An asparagine on one helix of the target, an HPt domain-containing protein from Spirochaetota, hydrogen-bonds to the backbone of the starting nanobody's CDR3 loop. Beside it lies a hydrophobic patch rimmed by charged residues.

Target: MEHFDKIALIKRVKNNDSLLSKLIEIAKEDIPEDIKTLEIQFKNAEYSKMKETAHSIKGTGLNMSFDYLAEIALELEKINETEYNSIPELITSLKNEFALLLKEL

Starting nanobody: EVQLVESGGGLVQTGGSLRLSCTASGSSFNIFFMGWYRQVPGTQYELVAGIFSGGSTMYEDSVKGRFTISRDNAKNTLYLQMNSLKPEDTGMYYCAGMFRGEPGFSWGQGTQVTVSS

Backbone model:
């Protein structure tokens, strides 16, 4: 499992470098906005909506081959009510993982 | 899972026009990217045209000015208007997409475009 599996993403887009670059650009804009949305939803106790946003972050992560980001998003998506105390730590993990991705992108 | 179905291919003379359609079903039409690839058997896939979630587009150099990609969100449909067709545009055209909330990269079955000289 890698922070960014660029080889997998290049294969997925059939070796199109221009598409690769554009997808990365869009992900750099979309992911932090989705994390902000997820954090607001958590603060408002909107847990069902928070899980939907986590599902979207997971999907973007899998499509972009951001495997660690997708794994953290999966944890938030599947979290049980008895584990809600861990949500702030998972949100912090999402932010930290995205910061690491930015250094590699 | 998102399913993509292409239509609109066919045989056309050089200089003619075709309009390809691709209808998405199975999930929300919340795209990250959708586009058209083409392939002549035995060759690599070529991205012909693409459209992104924000509406920006990209085109392969040889089709710029001749092809136009567009979408109708109400119909969950992607279009490729192909004008001034040339024999080198012949190939199997595939609709492909990346959809928010769905893993992977969805592909259609393809529609054949044949341009006669």
């Amino acid at each position: 499992m890698e922070h960014f599996d660029k080889i997998a993403l290049i294969k997925r887009v059939k070796n199109n470098d221009s598409l690769l670059s554009k997808l990365i650009e869009i992900a750099k804009e979309d992911i932090p906005e989705d994390i902000k949305t997820l954090e607001i939803q958590f603060k408002n106790a909107e847990y069902s909506k928070m899980k939907e946003t986590a599902h979207s972050i997971k999907g973007t992560g899998l499509n972009m081959s951001f495997d660690y980001l997708a794994e953290i998003a999966l944890e938030l998506e599947k979290i049980n009510e008895t584990e809600y105390n861990s949500i702030p730590e998972l949100i912090t993990s999402l932010k930290n993982e995205f910061a690491l991705l930015l250094k590699e992108l | 899972e998102v399913q993509l179905v292409e239509s609109g291919g066919g045989l056309v003379q050089t200089g003619g026009s075709l309009r390809l359609s691709c209808t998405a079903s199975g999930s929300s039409f919340n795209i990250f990217f959708m586009g058209w690839y083409r392939q002549v058997p035995g060759t690599q896939y070529e991205l012909v045209a693409g459209i992104f979630s924000g509406g920006s587009t990209m085109y392969e150099d040889s089709v710029k000015g001749r092809f136009t990609i567009s979408r109708d969100n109400a119909k969950n449909t992607l279009y490729l208007q192909m004008n001034s067709l040339k024999p080198e545009d012949t190939g199997m055209y595939y609709c492909a997409g990346m959809f928010r909330g769905e893993p992977g990269f969805s592909w259609g079955q393809g529609t054949q475009v044949t341009v006669s000289s």

All structures and binding effects here are computed predictions rather than measurements. Numbering runs sequentially along each chain, not by an antibody scheme. Each variant is compared with the template, the best design so far, and every mutation is in the binder.

## Variant 1

Does the F33N/F105G variant gain or lose predicted affinity?

Prediction: It loses a great deal. In the template, CDR1's F33 rests on target L19 and CDR3's F105 on target R12. The variant cannot be placed reliably, so its contacts are unknown. Removing both rings probably strips away useful packing, though neither mutation can be blamed alone.

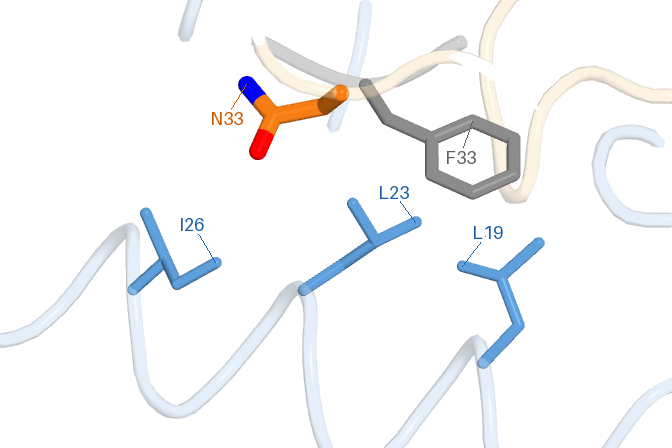
F33N, with the variant laid onto the template's pose, shows the old side chain in gray, the new in orange, and target L19, L23 and I26 in blue. Only one of the repeated predictions is pictured each time, with dashes for its possible hydrogen bonds; the discussion ignores those that don't recur across predictions.

## Variant 2

Does F105M hurt or help modelled binding?

Prediction: It helps, and this becomes the template. Methionine lies against target R12, as phenylalanine did. A flexible chain may follow arginine's long hydrocarbon stem better than a rigid ring does.

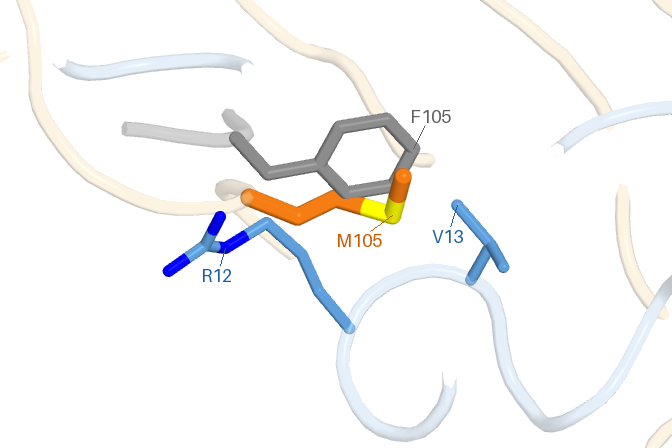
F105M beside target R12 and V13.

## Variant 3

Up, down or flat: predicted binding after F32M/S56D?

Prediction: Up, and both mutations carry forward. In CDR1, F32 contacts target L23, I26, N63 and M64, whereas M32 settles against L23, T60 and M64. In CDR2, S56 only grazes target K22, while the negatively charged D56 packs against it and forms a salt bridge. Either the new fit or the charge pair could supply the gain.

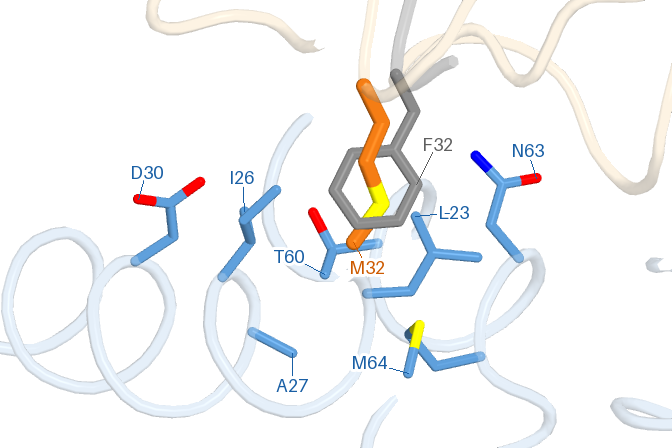
F32M among target residues including L23, I26, T60 and M64.

## Variant 4

What happens to binding in the R100A/P103L/G104D variant?

Prediction: It likely goes down. Within CDR3, A100 gives up arginine's salt bridge to target D30, L103 keeps proline's contact with target L62, and D104 trades a backbone hydrogen bond to target N63 for a salt bridge with target R12. The new bridge may not repay the losses.

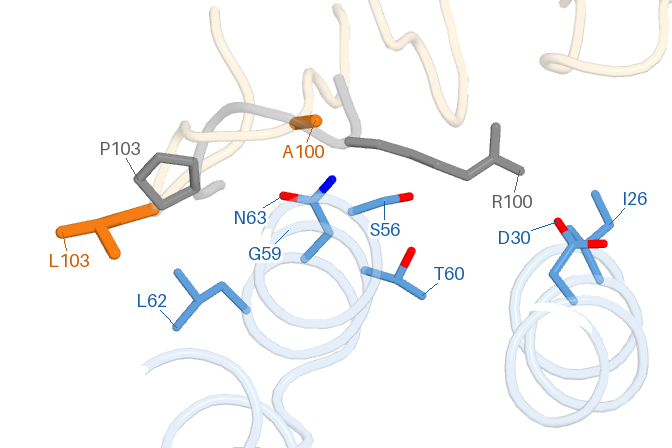
R100A/P103L near target D30, G59, L62 and N63.

## Variant 5

If F99T/P103I were made, would predicted binding suffer?

Prediction: Yes, it would. Both CDR3 positions keep their roles, with T99 bonding through its backbone to target N63 and I103 touching target L62. Binder M98 even adds contact with target R12, so the contacts leave the decline unexplained.

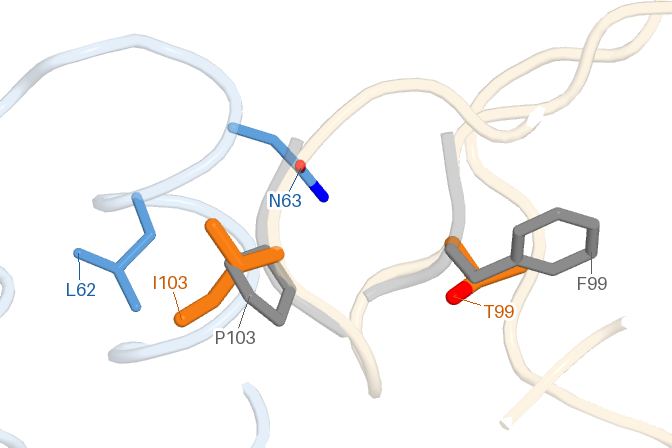
F99T/P103I beside target L62 and N63.

## Variant 6

Is F33Y/E102I expected to gain or lose affinity?

Prediction: It loses heavily. Y33 keeps target L19 and adds L23, while CDR3's I102 turns a glancing contact with target N63 into a backbone hydrogen bond. In the framework, however, Y37 loses its hydrogen bond to the backbone of target V13, and L47 leaves target L19. Tyrosine's hydroxyl may sit poorly among leucines and shift the binder, but its effect is not isolated.

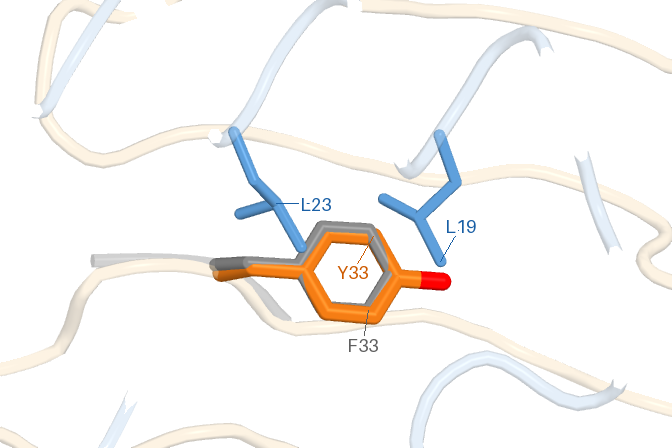
F33Y beside target L19 and L23.

## Variant 7

Does M32W/M58L help or hurt computed binding?

Prediction: It hurts. W32 keeps target T60 and M64 and reaches I26 and N63, but leaves L23. CDR2's L58 touches target S18 and L19, as methionine did. Elsewhere, binder R100 gains a salt bridge to target D34, and binder M105 loses target R12. The bulky indole may fit this patch less well than methionine.

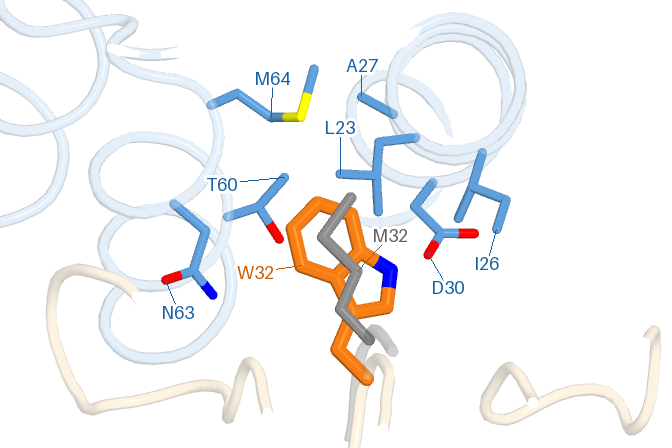
M32W with target L23, I26, T60, N63 and M64.

## Variant 8

Is predicted binding up, down or flat after S53Y?

Prediction: Down. Serine at this CDR2 position merely brushes target I26, and tyrosine only skims I26 and D30. The ring apparently adds bulk without finding a surface to bury.

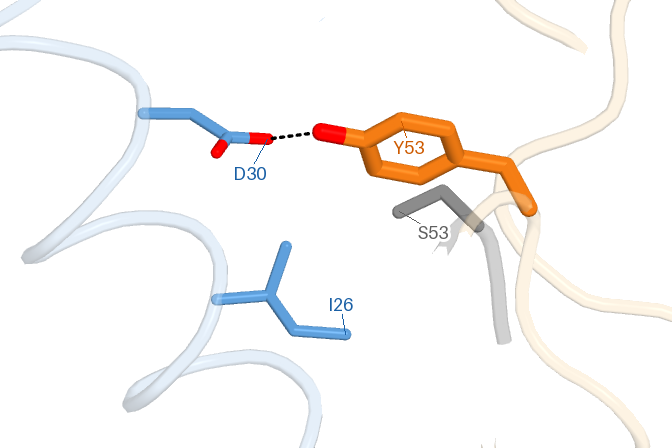
S53Y near target I26 and D30.

## Variant 9

What becomes of binding with F52L/E102V/G104D?

Prediction: It likely goes up, and all three mutations enter the template. CDR2's L52 keeps target K22 and I26 but releases L19 and L23, and binder D56 loses its packing and salt bridge with K22. V102 gains a backbone hydrogen bond to target N63, while D104 loses one and only grazes target R12. These exchanges do not clearly explain the gain. G104D also appears in the unfavorable variant 4, so a group's outcome says little about each member.

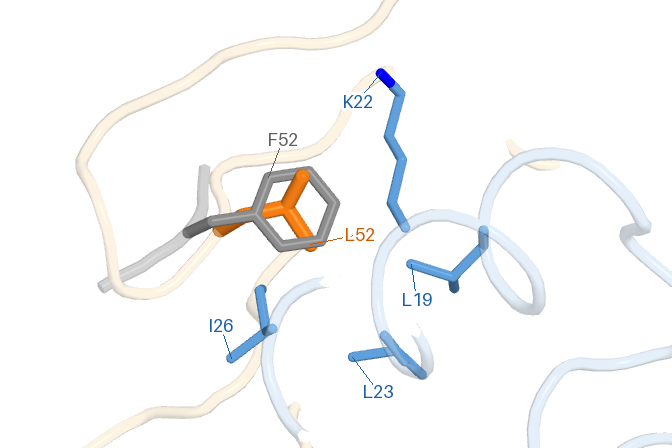
F52L facing target L19, K22, L23 and I26.

## Variant 10

Would modelled binding suffer under G101S/P103G?

Prediction: No, it would improve, making this the template. Contacts stay faint: binder position 101 shifts from target G59 and N63 toward H55, and position 103 stays near target L62 and N63 while exchanging R12 for G59. Replacing rigid proline with glycine may let CDR3 settle better, though serine could also contribute.

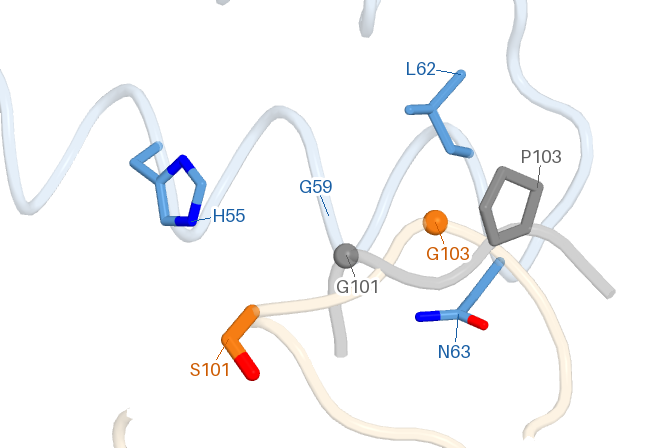
G101S/P103G alongside target H55, G59, L62 and N63.

## Variant 11

Does M58I gain or lose predicted affinity?

Prediction: Neither; affinity is about the same, and the template stays. Isoleucine covers target S18, L19 and K22, as methionine does. Binder D56 regains its bridge to K22, while binder M105 loses target V13. Either hydrophobic side chain seems adequate here.

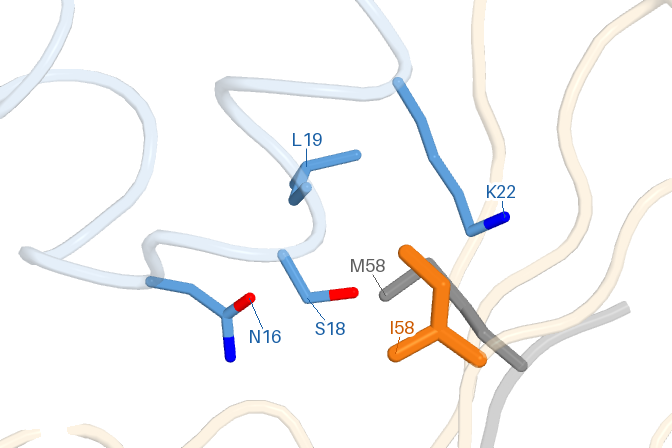
M58I beside target N16, S18, L19 and K22.

## Variant 12

Is F29L/L52F/M58I expected to hurt or help binding?

Prediction: Neither, so the template stands. CDR1 position 29 makes no lasting target contact with either side chain. F52 recovers target L19 and L23, while I58 keeps only L19. Binder D56 again pairs with target K22, and binder N30 hydrogen-bonds to target S56, but binder M32 loses target L23. Gains and losses may cancel.

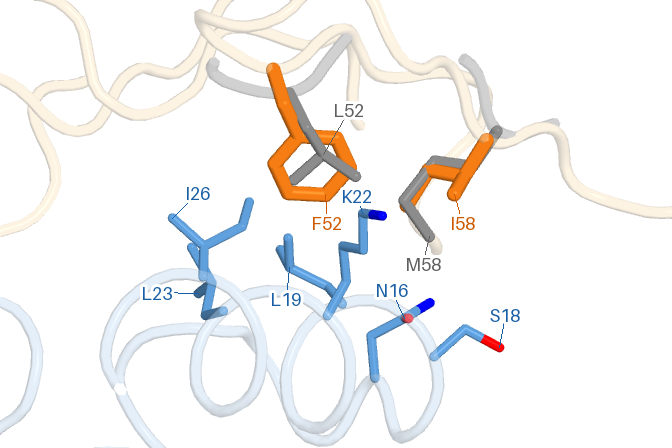
L52F/M58I with target S18, L19, K22, L23 and I26.

## Variant 13

Up, down or flat: computed binding after L52F/M58I alone?

Prediction: Flat, with the template unchanged. Again F52 spreads onto target L19 and L23, I58 withdraws from target S18 and K22, and binder D56 bridges to K22. The matching outcome suggests that F29L matters little.

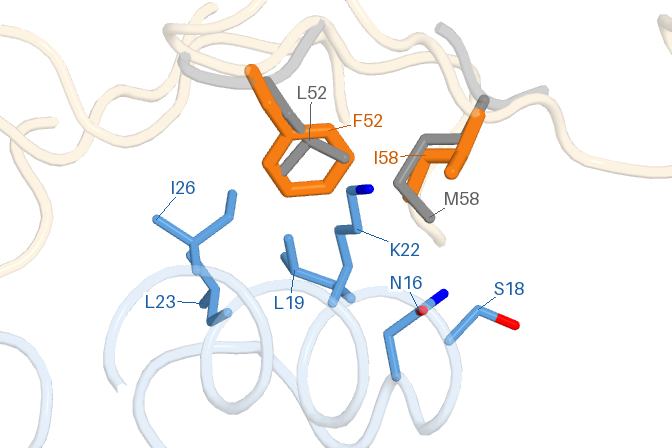
L52F/M58I facing target S18, L19, K22, L23 and I26.

## Variant 14

What happens to binding in the G103E variant?

Prediction: It likely goes down. Glutamate presses against target L62, which glycine only brushes, but neighboring binder D104 loses its backbone hydrogen bond to target N63. A larger side chain here may cost more in loop geometry than it earns in packing.

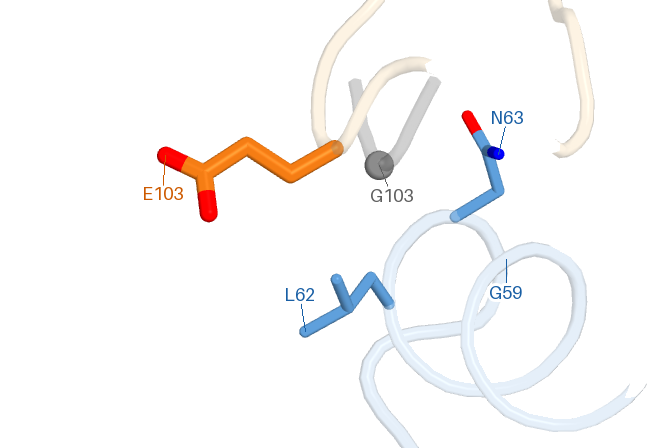
G103E near target G59, L62 and N63.

## Variant 15

If M32H were made, would predicted binding suffer?

Prediction: Yes. Histidine stays against target T60 and N63 and hydrogen-bonds to both, but abandons methionine's contacts with target L23 and M64. Binder R100 also loses its hydrogen bond to T60. Polar bonds, which must compete with water, appear a poor exchange for hydrophobic packing here.

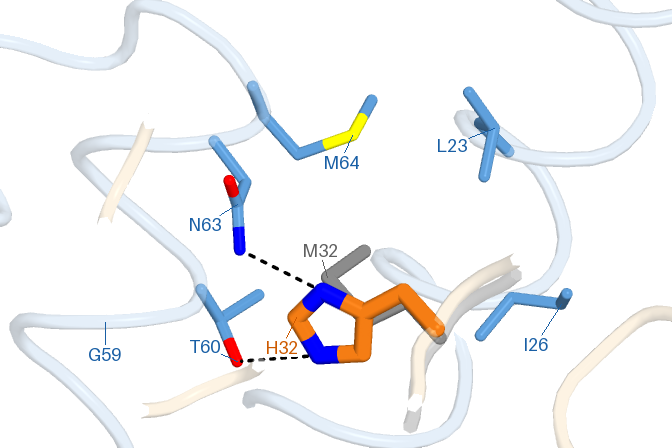
M32H among target L23, T60, N63 and M64.

## Variant 16

Does the F33Y/D104E variant gain or lose modelled affinity?

Prediction: It loses a great deal. Y33 still rests on target L19. The template's D104 now holds both a salt bridge to target R12 and a backbone hydrogen bond to target N63, and the longer glutamate keeps neither. Binder M105 also leaves target V13. The acid's length may matter, but F33Y, now present in two steep declines, is also suspect.

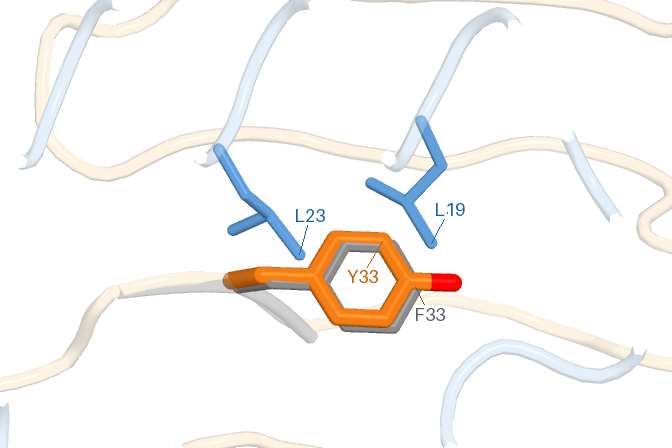
F33Y next to target L19 and L23.

## Variant 17

Does L52E/S101Y hurt or help predicted binding?

Prediction: It hurts. E52 retains target K22 and I26, and both it and binder D56 form salt bridges with K22. Y101 lies against target H55, which serine scarcely reaches, while binder R100 loses its hydrogen bond to target T60. The cost of placing a charge beside hydrophobic I26, or of tyrosine disturbing CDR3, may outweigh the added contacts.

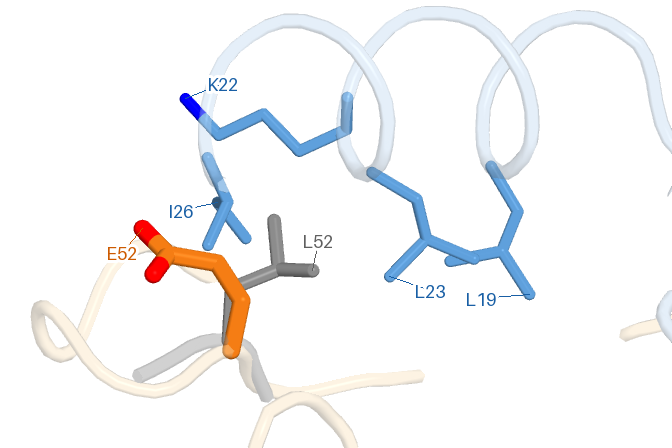
L52E beside target L19, K22, L23 and I26.

## Variant 18

Does modelled binding go up, go down or stay flat after N30L/D104L?

Prediction: Down. CDR1 position 30 loses its faint contact with target S56. L104 cannot pair with target R12 and also drops the backbone hydrogen bond to target N63. Binder R100 exchanges its bond to target T60 for links to D34 and S56, and binder M105 leaves target V13. Losing aspartate's interactions is a plausible cause, though it is not tested alone.

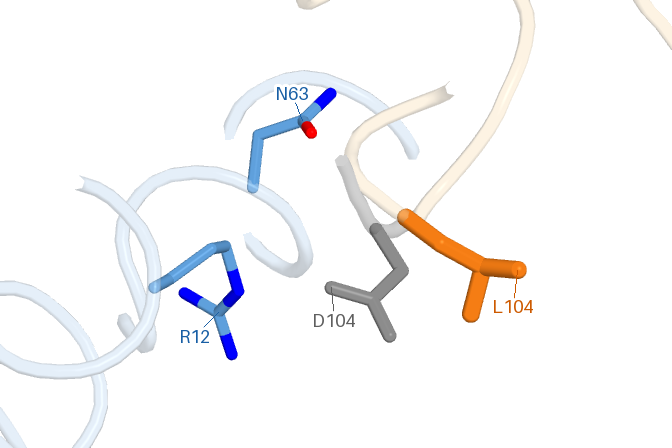
D104L near target R12 and N63.

## What the target wants

The best design overall is variant 10, carrying F32M/F52L/S56D/G101S/E102V/P103G/G104D/F105M. It is predicted to bind far better than the start, with a confidently modelled interface.

Final nanobody: EVQLVESGGGLVQTGGSLRLSCTASGSSFNIMFMGWYRQVPGTQYELVAGILSGGDTMYEDSVKGRFTISRDNAKNTLYLQMNSLKPEDTGMYYCAGMFRSVGDMSWGQGTQVTVSS

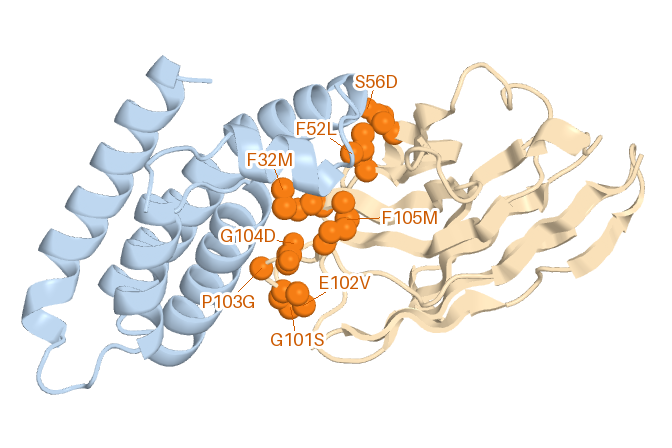
The final complex shows the target in pale blue and the binder in pale orange, with side chains that differ from the start as orange spheres.

The predictions favor hydrophobic cover over target L19, L23, I26 and M64. The binder supplies it with methionine at 32, phenylalanine at 33, and a nonpolar pair at 52 and 58, where leucine with methionine and phenylalanine with isoleucine fare alike. Framework Y37, Y45 and W107 gather around target K14, L47 meets target N16 and L19, and flexible M98 and M105 lie against target R12.

In CDR3, the favored loop offers target N63 backbone hydrogen bonds from positions 99, 102 and 104, with small residues at 101 and 103. Two charges complement the rim: binder R100 pairs with target D30, and binder D104 with target R12.

Single mutations argue against histidine at binder position 32, tyrosine at 53 and glutamate at 103. Combined mutations cast doubt on tryptophan at 32, polar groups at 33, an acid at 52, and replacing R100 or D104. The predictions tend to disfavor new contacts gained at the expense of the hydrophobic cover or the loop's hold on target N63.